# Nanobody substitutions against a nitrate reductase

The target was nitrate reductase from Hyphomicrobiales, possibly a single domain of it.

Target sequence: MALFGKLFGKKPQRDEVALANIRQWVATALGDSAGLDLTISEIECPDPSCPGLETFILVMREGEATQAAKVRKPIAEITEADVAEAVQYL

Starting nanobody, numbered sequentially along the chain: EVQLLESGGGEVQPGGSLRLSCAASGFTYLVLQEHWYRQAPGKQREWVSTIDIDGDTSYASSVKGRFTISRDNAKNTLYLQMSSLRAEDTAVYYCAKFVADLSSGDLSDYWGQGTLVTVKP

Predicted complex (target, then binder):
């Protein structure tokens, strides 16, 4: 296995219900879903002593620079409050 | 097209300091995380430090207090300031970037070729 090939440690299994919830919560928190395109991805914490996964939410809008927010939880554990806090300054 | 090039390695005495640089070119991506890794001869690559998109930094326990990660976005350059160097810090140091494509959101990682740091008595 190439040690320098990938930063994620494992391929995440998609939880489509959790992803749909996060998408809805992002739209609610931003107050406008028109033209909003989201990518939600988990990555392993790079520190081997740090347990678990972190989630990046990429927010793409026509004519605007892509933005990202981080939640220090795996997708399945993210709550509506977590999303609101993560995207509040976007 | 995308290139990461490390520099600043060399020989230094114990207790000495070096500053590593990682210059990026050809980047049309959103940089989510930037890392330093190192690999000593005969050992597995180990994580050294990370700076996230929001500016949060983290360090391996073996380097905490001695190494400082930073970046200069205007110069597209990542730095590792190393001080109080020890023999066990001898390794090839690699920079790595975890990125998202600005239009598709697709995720990828990029690695430099490494710069050698040798700490000699």
């Amino acid at each position: 296995m190439a040690l320098f090939g990938k930063l994620f440690g494992k391929k995440p299994q998609r939880d489509e219900v959790a992803l749909a919830n996060i998408r809805q919560w992002v739209a609610t928190a931003l107050g406008d879903s028109a033209g909003l395109d989201l990518t939600i991805s988990e990555i392993e914490c790079p520190d081997p002593s740090c347990p678990g996964l972190e989630t990046f939410i990429l927010v793409m809008r026509e004519g605007e620079a892509t933005q990202a927010a981080k939640v220090r939880k795996p997708i399945a554990e993210i709550t509506e409050a977590d999303v609101a806090e993560a995207v509040q300054y976007l | 097209e995308v290139q990461l090039l490390e520099s600043g390695g060399g020989e230094v005495q114990p207790g000495g300091s070096l500053r590593l640089s990682c210059a990026a070119s050809g980047f049309t991506y959103l940089v989510l995380q930037e890392h330093w890794y190192r690999q000593a001869p005969g050992k597995q690559r180990e994580w050294v430090s990370t700076i996230d998109i929001d500016g949060d930094t983290s360090y391996a326990s073996s380097v905490k207090g001695r190494f400082t990660i930073s970046r200069d976005n205007a110069k597209n350059t990542l730095y590792l300031q190393m001080s109080s160097l020890r023999a066990e810090d001898t390794a090839v140091y690699y920079c790595a970037k975890f990125v998202a494509d600005l239009s598709s959101g697709d995720l990828s990682d990029y690695w430099g070729q490494g710069t050698l740091v040798t700490v000699k008595p």

All structures and outcomes described here were computed, and none was measured in an experiment.

## 1. L107I

The CDR3 substitution L107I ranked better than the starting design and became the parent sequence. Leucine had only grazed target S41 and L58, whereas isoleucine settled against I43 on a target strand. The pose shifted, bringing binder I53 onto target F56, while binder L30 left target Q67 and binder L32 left target L58. The β-branched side chain may have fitted this hydrophobic surface better.

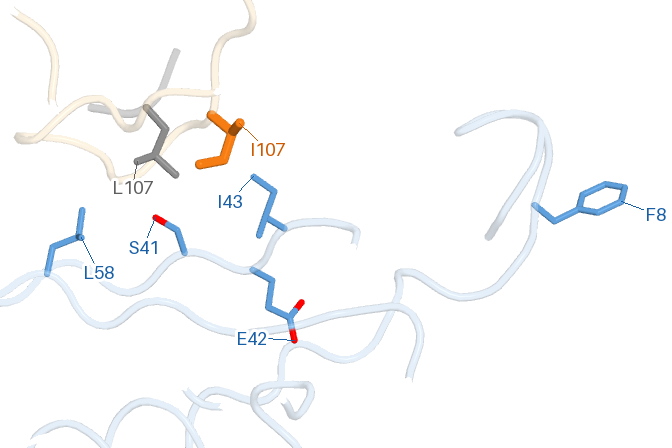
L107I, with the old side chain in gray, the new one in orange, and target F8, S41, E42, I43 and L58 in blue. Dashes in these pictures mark polar contacts in a single prediction; only those that persist from model to model count as bonds in the text.

## 2. I53L

With I53L in CDR2, the mutant ranked about the same, and the parent sequence was kept. Leucine preserved the packing on target F56 and also reached A68, while binder Q33 gained a hydrogen bond to the backbone of target E44. Either aliphatic isomer seemed acceptable here.

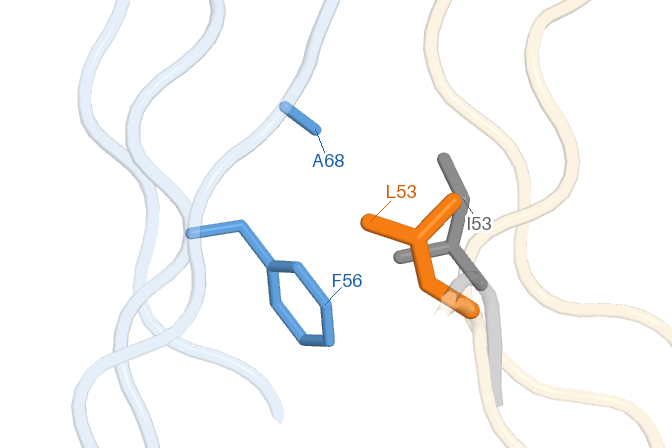
I53L beside target F56 and A68.

## 3. T50F

T50F, also in CDR2, gave a predicted loss. Threonine had just brushed target P46, and phenylalanine lay against both C45 and P46 in that loop. Binder S58 gained a hydrogen bond to target D47, but binder I53 came off target F56. The ring may have gained loop contact at the expense of strand packing.

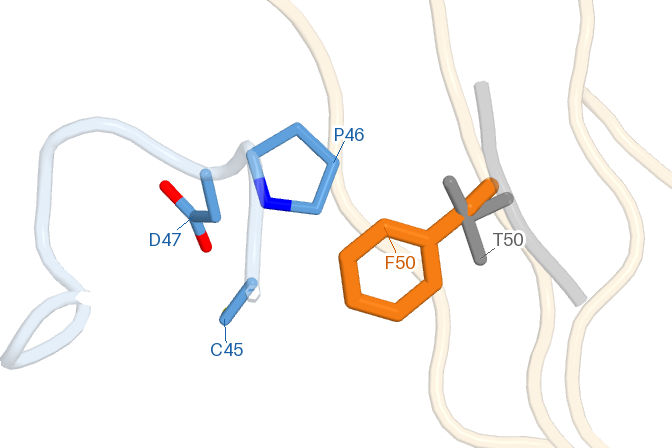
T50F with target C45, P46 and D47.

## 4. V31I

The CDR1 mutant V31I was less likely to bind, by the model. Neither side chain held a consistent contact with the target, so the effect was presumably indirect. Binder L30 regained target Q67 and binder D52 moved away from the like charge of target E54, but binder I53 again lost target F56.

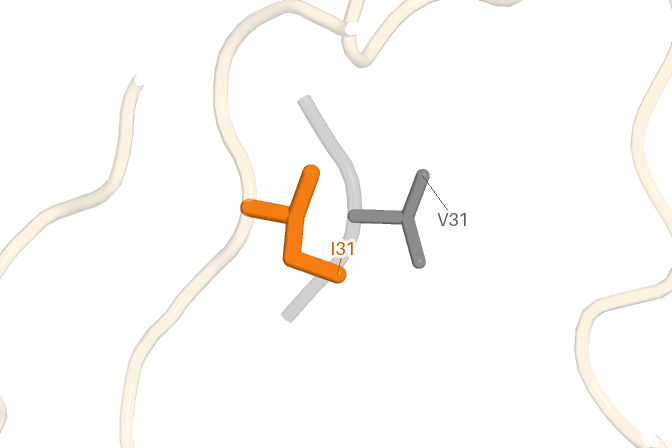
V31I, with no target residue near enough to draw.

## 5. L32F

L32F in CDR1 was expected to make a much weaker binder. Leucine had rested on target F56, and phenylalanine kept that contact while adding I43 and L58. These contacts did not explain the loss, although a rigid ring may have been hard to accommodate.

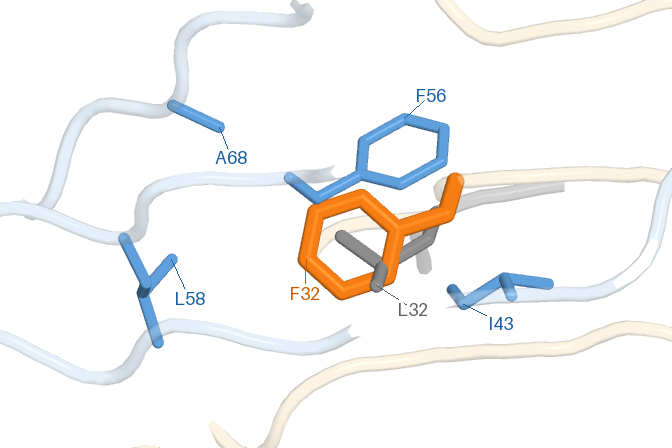
L32F among target I43, F56, L58 and A68.

## 6. D52S, F98H and S104D

Combining D52S in CDR2 with F98H and S104D in CDR3 left the ranking essentially unchanged, and the parent sequence stayed. Binder D52 had formed a salt bridge with target K70 while sitting near the negative charge of target E54. Serine gave up both for a hydrogen bond to K70, possibly an even trade. Binder H98 still lay against target I43, and position 104 still only skimmed target T39.

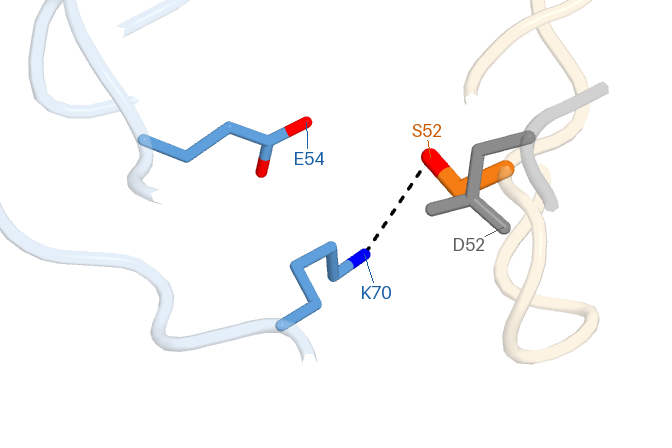
D52S with target E54 and K70.

## 7. G105H

The CDR3 substitution G105H ranked worse. The glycine backbone had hydrogen-bonded to target S41, whereas histidine leaned on target M60 in a shifted pose. Binder I53 lost target F56, and binder D52 drew away from target E54. Glycine probably permitted a close backbone approach that a side chain disturbed.

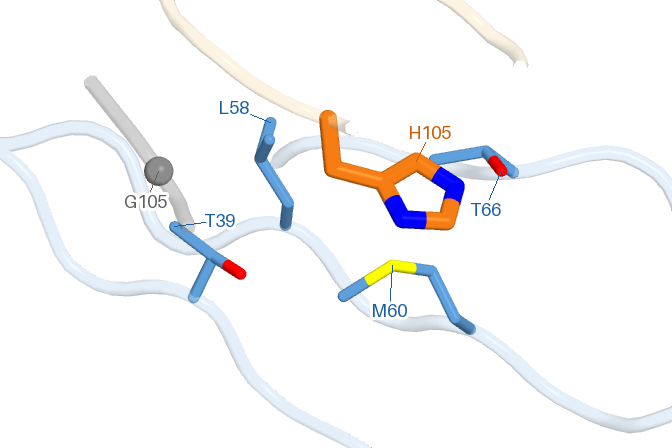
G105H, with the old binder laid onto the new pose, near target T39, L58, M60 and T66.

## 8. D56K

Reversing a CDR2 charge with D56K produced a predicted loss. Aspartate had made a salt bridge to target K70, and lysine instead placed a positive charge near target R72. As the pose moved, binder L30 picked up target Q67 and binder I53 lost target F56. This basic patch appeared to prefer an acidic partner.

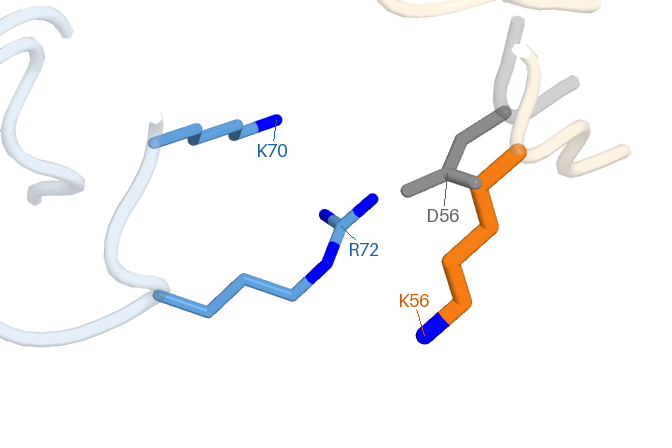
D56K beside target K70 and R72.

## 9. Q33L, D54E and G105S

A mutant with one substitution in each CDR, Q33L, D54E and G105S, was expected to be a weaker binder. Binder L33 kept target I43 and added F56, but could not make glutamine's hydrogen bond to target E54. Binder position 54 lost its faint contact with target A68 and K70, and position 105 exchanged its backbone bond to target S41 for a hydrogen bond to T39. The shifted pose also separated binder I53 from target F56 and binder D56 from target K70. No single substitution could be blamed.

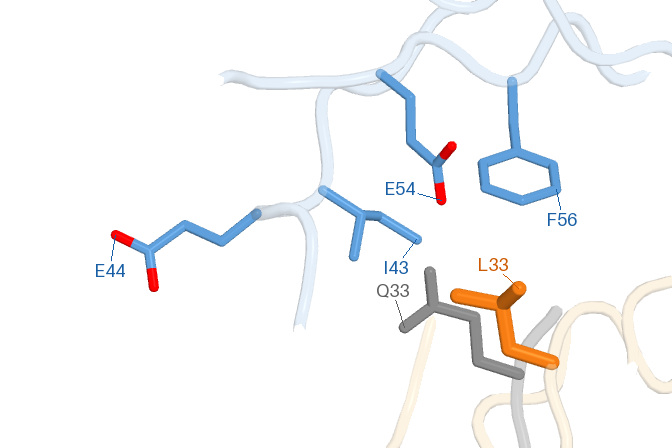
Q33L with target I43, E44, E54 and F56.

## 10. L32F, H35W and S58N

Together, L32F and H35W in CDR1 and S58N in CDR2 made the nanobody far less likely to bind, by the model. In the parent sequence, L32 had met target F56 and H35 had met target P46, while S58 had no regular partner. The mutant could not be placed reliably. L32F had been costly alone, so the effects of the other two remained unclear.

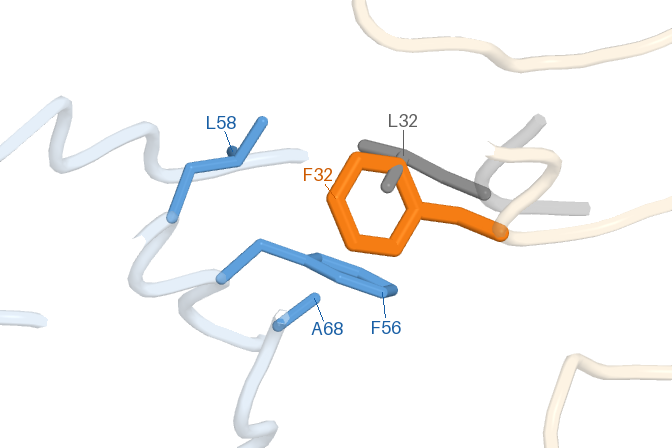
L32F near target F56, L58 and A68.

## 11. Q33A

Trimming a CDR1 side chain with Q33A caused a large predicted loss. Glutamine had both packed against target I43 and hydrogen-bonded to target E54, and with alanine no dependable binding geometry emerged. This suggested that glutamine's length and polar tip helped anchor the interface.

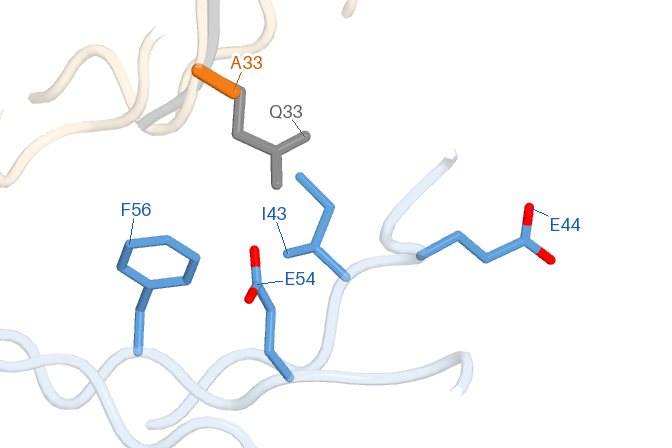
Q33A laid onto the earlier design's pose, with target I43, E44, E54 and F56.

## 12. L32M, H35F and I107V

L32M and H35F in CDR1, combined with I107V in CDR3, ranked far worse. Methionine kept target F56 and added A68, and phenylalanine kept target P46 and added F8. The shorter valine lost target I43 and scarcely reached S41. The pose changed, giving binder F98 contacts with target F8 and F56, but undoing binder I53's packing on F56 and binder D56's salt bridge to target K70. The new contacts apparently did not compensate.

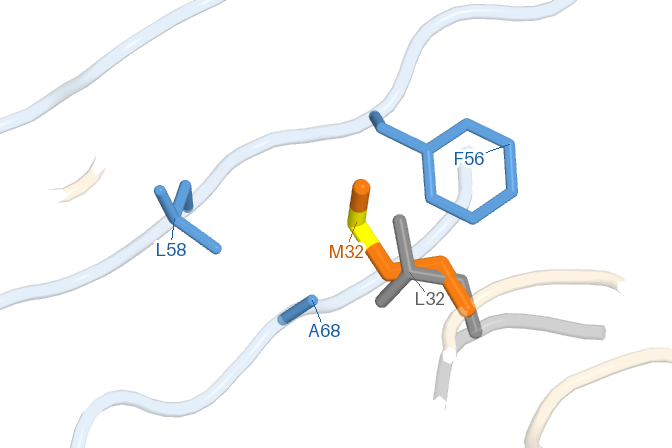
L32M beside target F56, L58 and A68.

## 13. L32W, T50V and D56Y

The mutant carrying L32W in CDR1 with T50V and D56Y in CDR2 was expected to be a far weaker binder. The original residues had respectively packed on target F56, brushed P46 and paired with K70, but the new complex was too uncertain to assign contacts. Added bulk at binder position 32 and a missing charge at 56 were both plausible causes, given the earlier single substitutions.

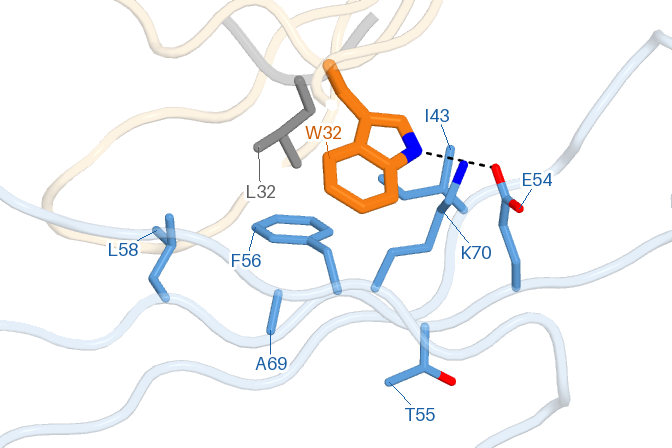
L32W amid target residues including I43, E54, F56, L58 and K70.

## 14. L30V, G105Y and I107Y

L30V in CDR1, with G105Y and I107Y in CDR3, brought a large predicted loss. Binder L30 had touched target T66, G105 had bonded to target S41, and I107 had sat on target I43. The model found no convincing placement for the mutant. Two tyrosines may have crowded CDR3 off the strand, though their effects could not be separated from that of L30V.

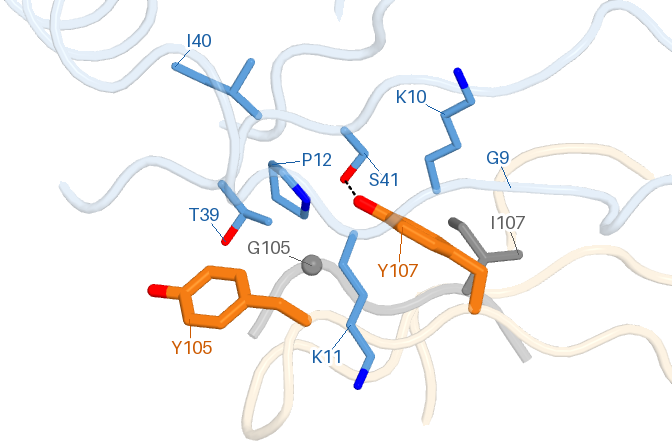
I107Y and G105Y with target G9 through P12 and T39 through S41.

## 15. V31T, D54E and S104D

With V31T in CDR1, D54E in CDR2 and S104D in CDR3, the mutant was expected to be a much stronger binder and became the parent sequence. Binder D54 had hardly reached target A68 and K70, but the longer glutamate packed against K70, formed a salt bridge with it and hydrogen-bonded to its backbone. Binder position 31 still lacked a steady partner, and 104 went from skimming target T39 to skimming R14 and I40. Binder L32 also gained target I43 and L58, and binder Q33 bonded to the backbone of target E44.

Glutamate's reach was a tempting explanation, but D54E was never tried alone, and in mutant 9 it had made no lasting contact. The predicted gain belonged to the combination.

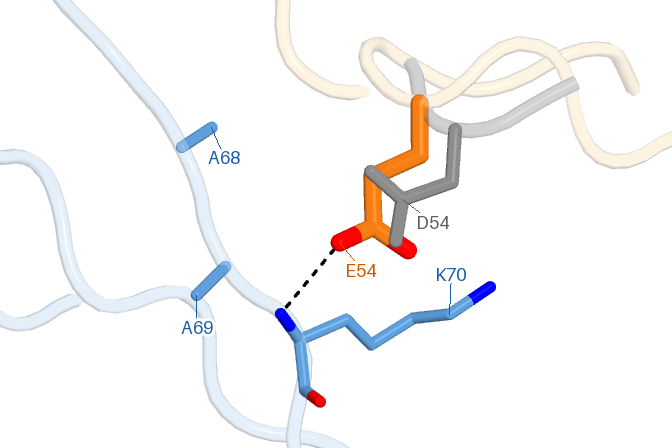
D54E with target A68, A69 and K70.

## 16. F98H

On the new parent sequence, F98H in CDR3 ranked worse. Both rings lay against target I43, but binder L32 lost that same residue, Q33 lost its bond to target E44, and S58 came off target D47. The more polar histidine may have supported this hydrophobic cluster less well. In mutant 6, the accompanying substitutions or the different parent sequence could have masked that cost.

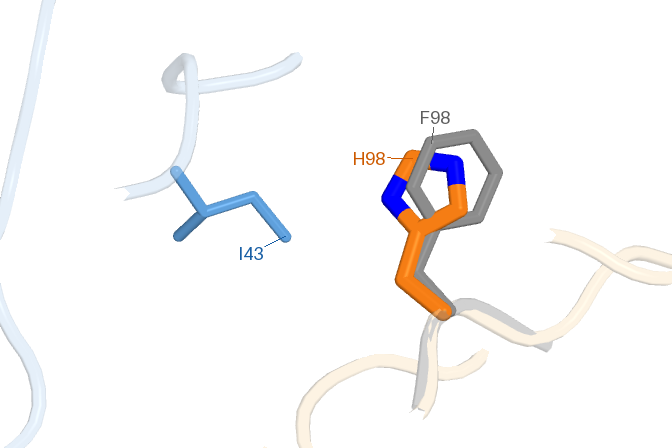
F98H beside target I43.

## 17. S103T

S103T in CDR3 gave no clear predicted gain or loss and was not carried forward. Neither serine nor threonine engaged the target consistently. Binder S58 lost its packing on target D47, suggesting that this contact mattered little by itself.

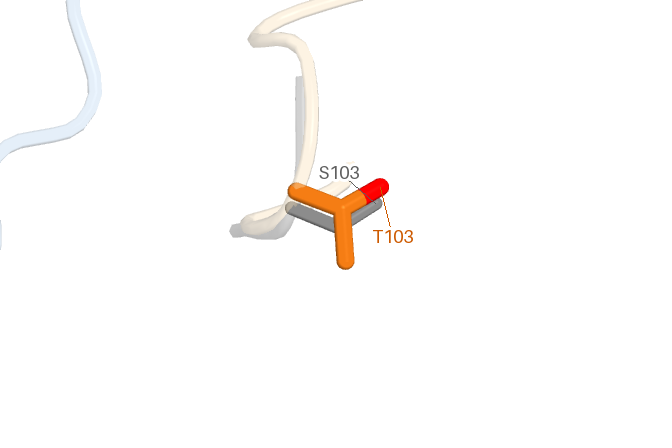
S103T, with no target residue close enough to show.

## The final design and what the predictions favored

The best design was mutant 15, which carried V31T, D54E, S104D and L107I. It ranked far better than the start, and its interface was predicted with confidence.

Final sequence: EVQLLESGGGEVQPGGSLRLSCAASGFTYLTLQEHWYRQAPGKQREWVSTIDIEGDTSYASSVKGRFTISRDNAKNTLYLQMSSLRAEDTAVYYCAKFVADLSDGDISDYWGQGTLVTVKP

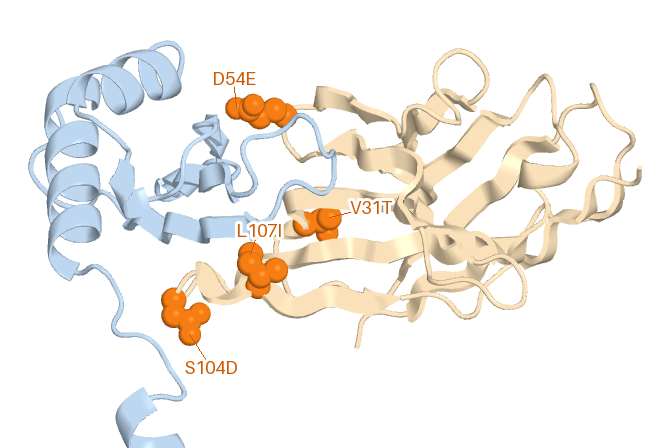
The final complex, with the target in pale blue, the binder in pale orange and side chains that differ from the start as orange spheres.

Against the hydrophobic strand surface of target I43, F56 and L58, the predictions favored medium aliphatic side chains at binder positions 32, 53 and 107, with phenylalanine at 98. They also favored glutamine at 33, bonding to target E54 and the E44 backbone, and glycine at 105, bonding through its backbone to target S41. The basic patch of target K70 and R72 was best met by an acidic CDR2, with aspartate at 56 and, alongside T31 and D104, glutamate at 54. Binder H35 and W47 covered the target loop around P46.

The predictions argued against aromatic bulk at binder positions 32 and 50, replacing Q33 or G105, and a positive charge at 56. Extra contacts were a poor guide by themselves, particularly when binder I53 lost its seat on target F56.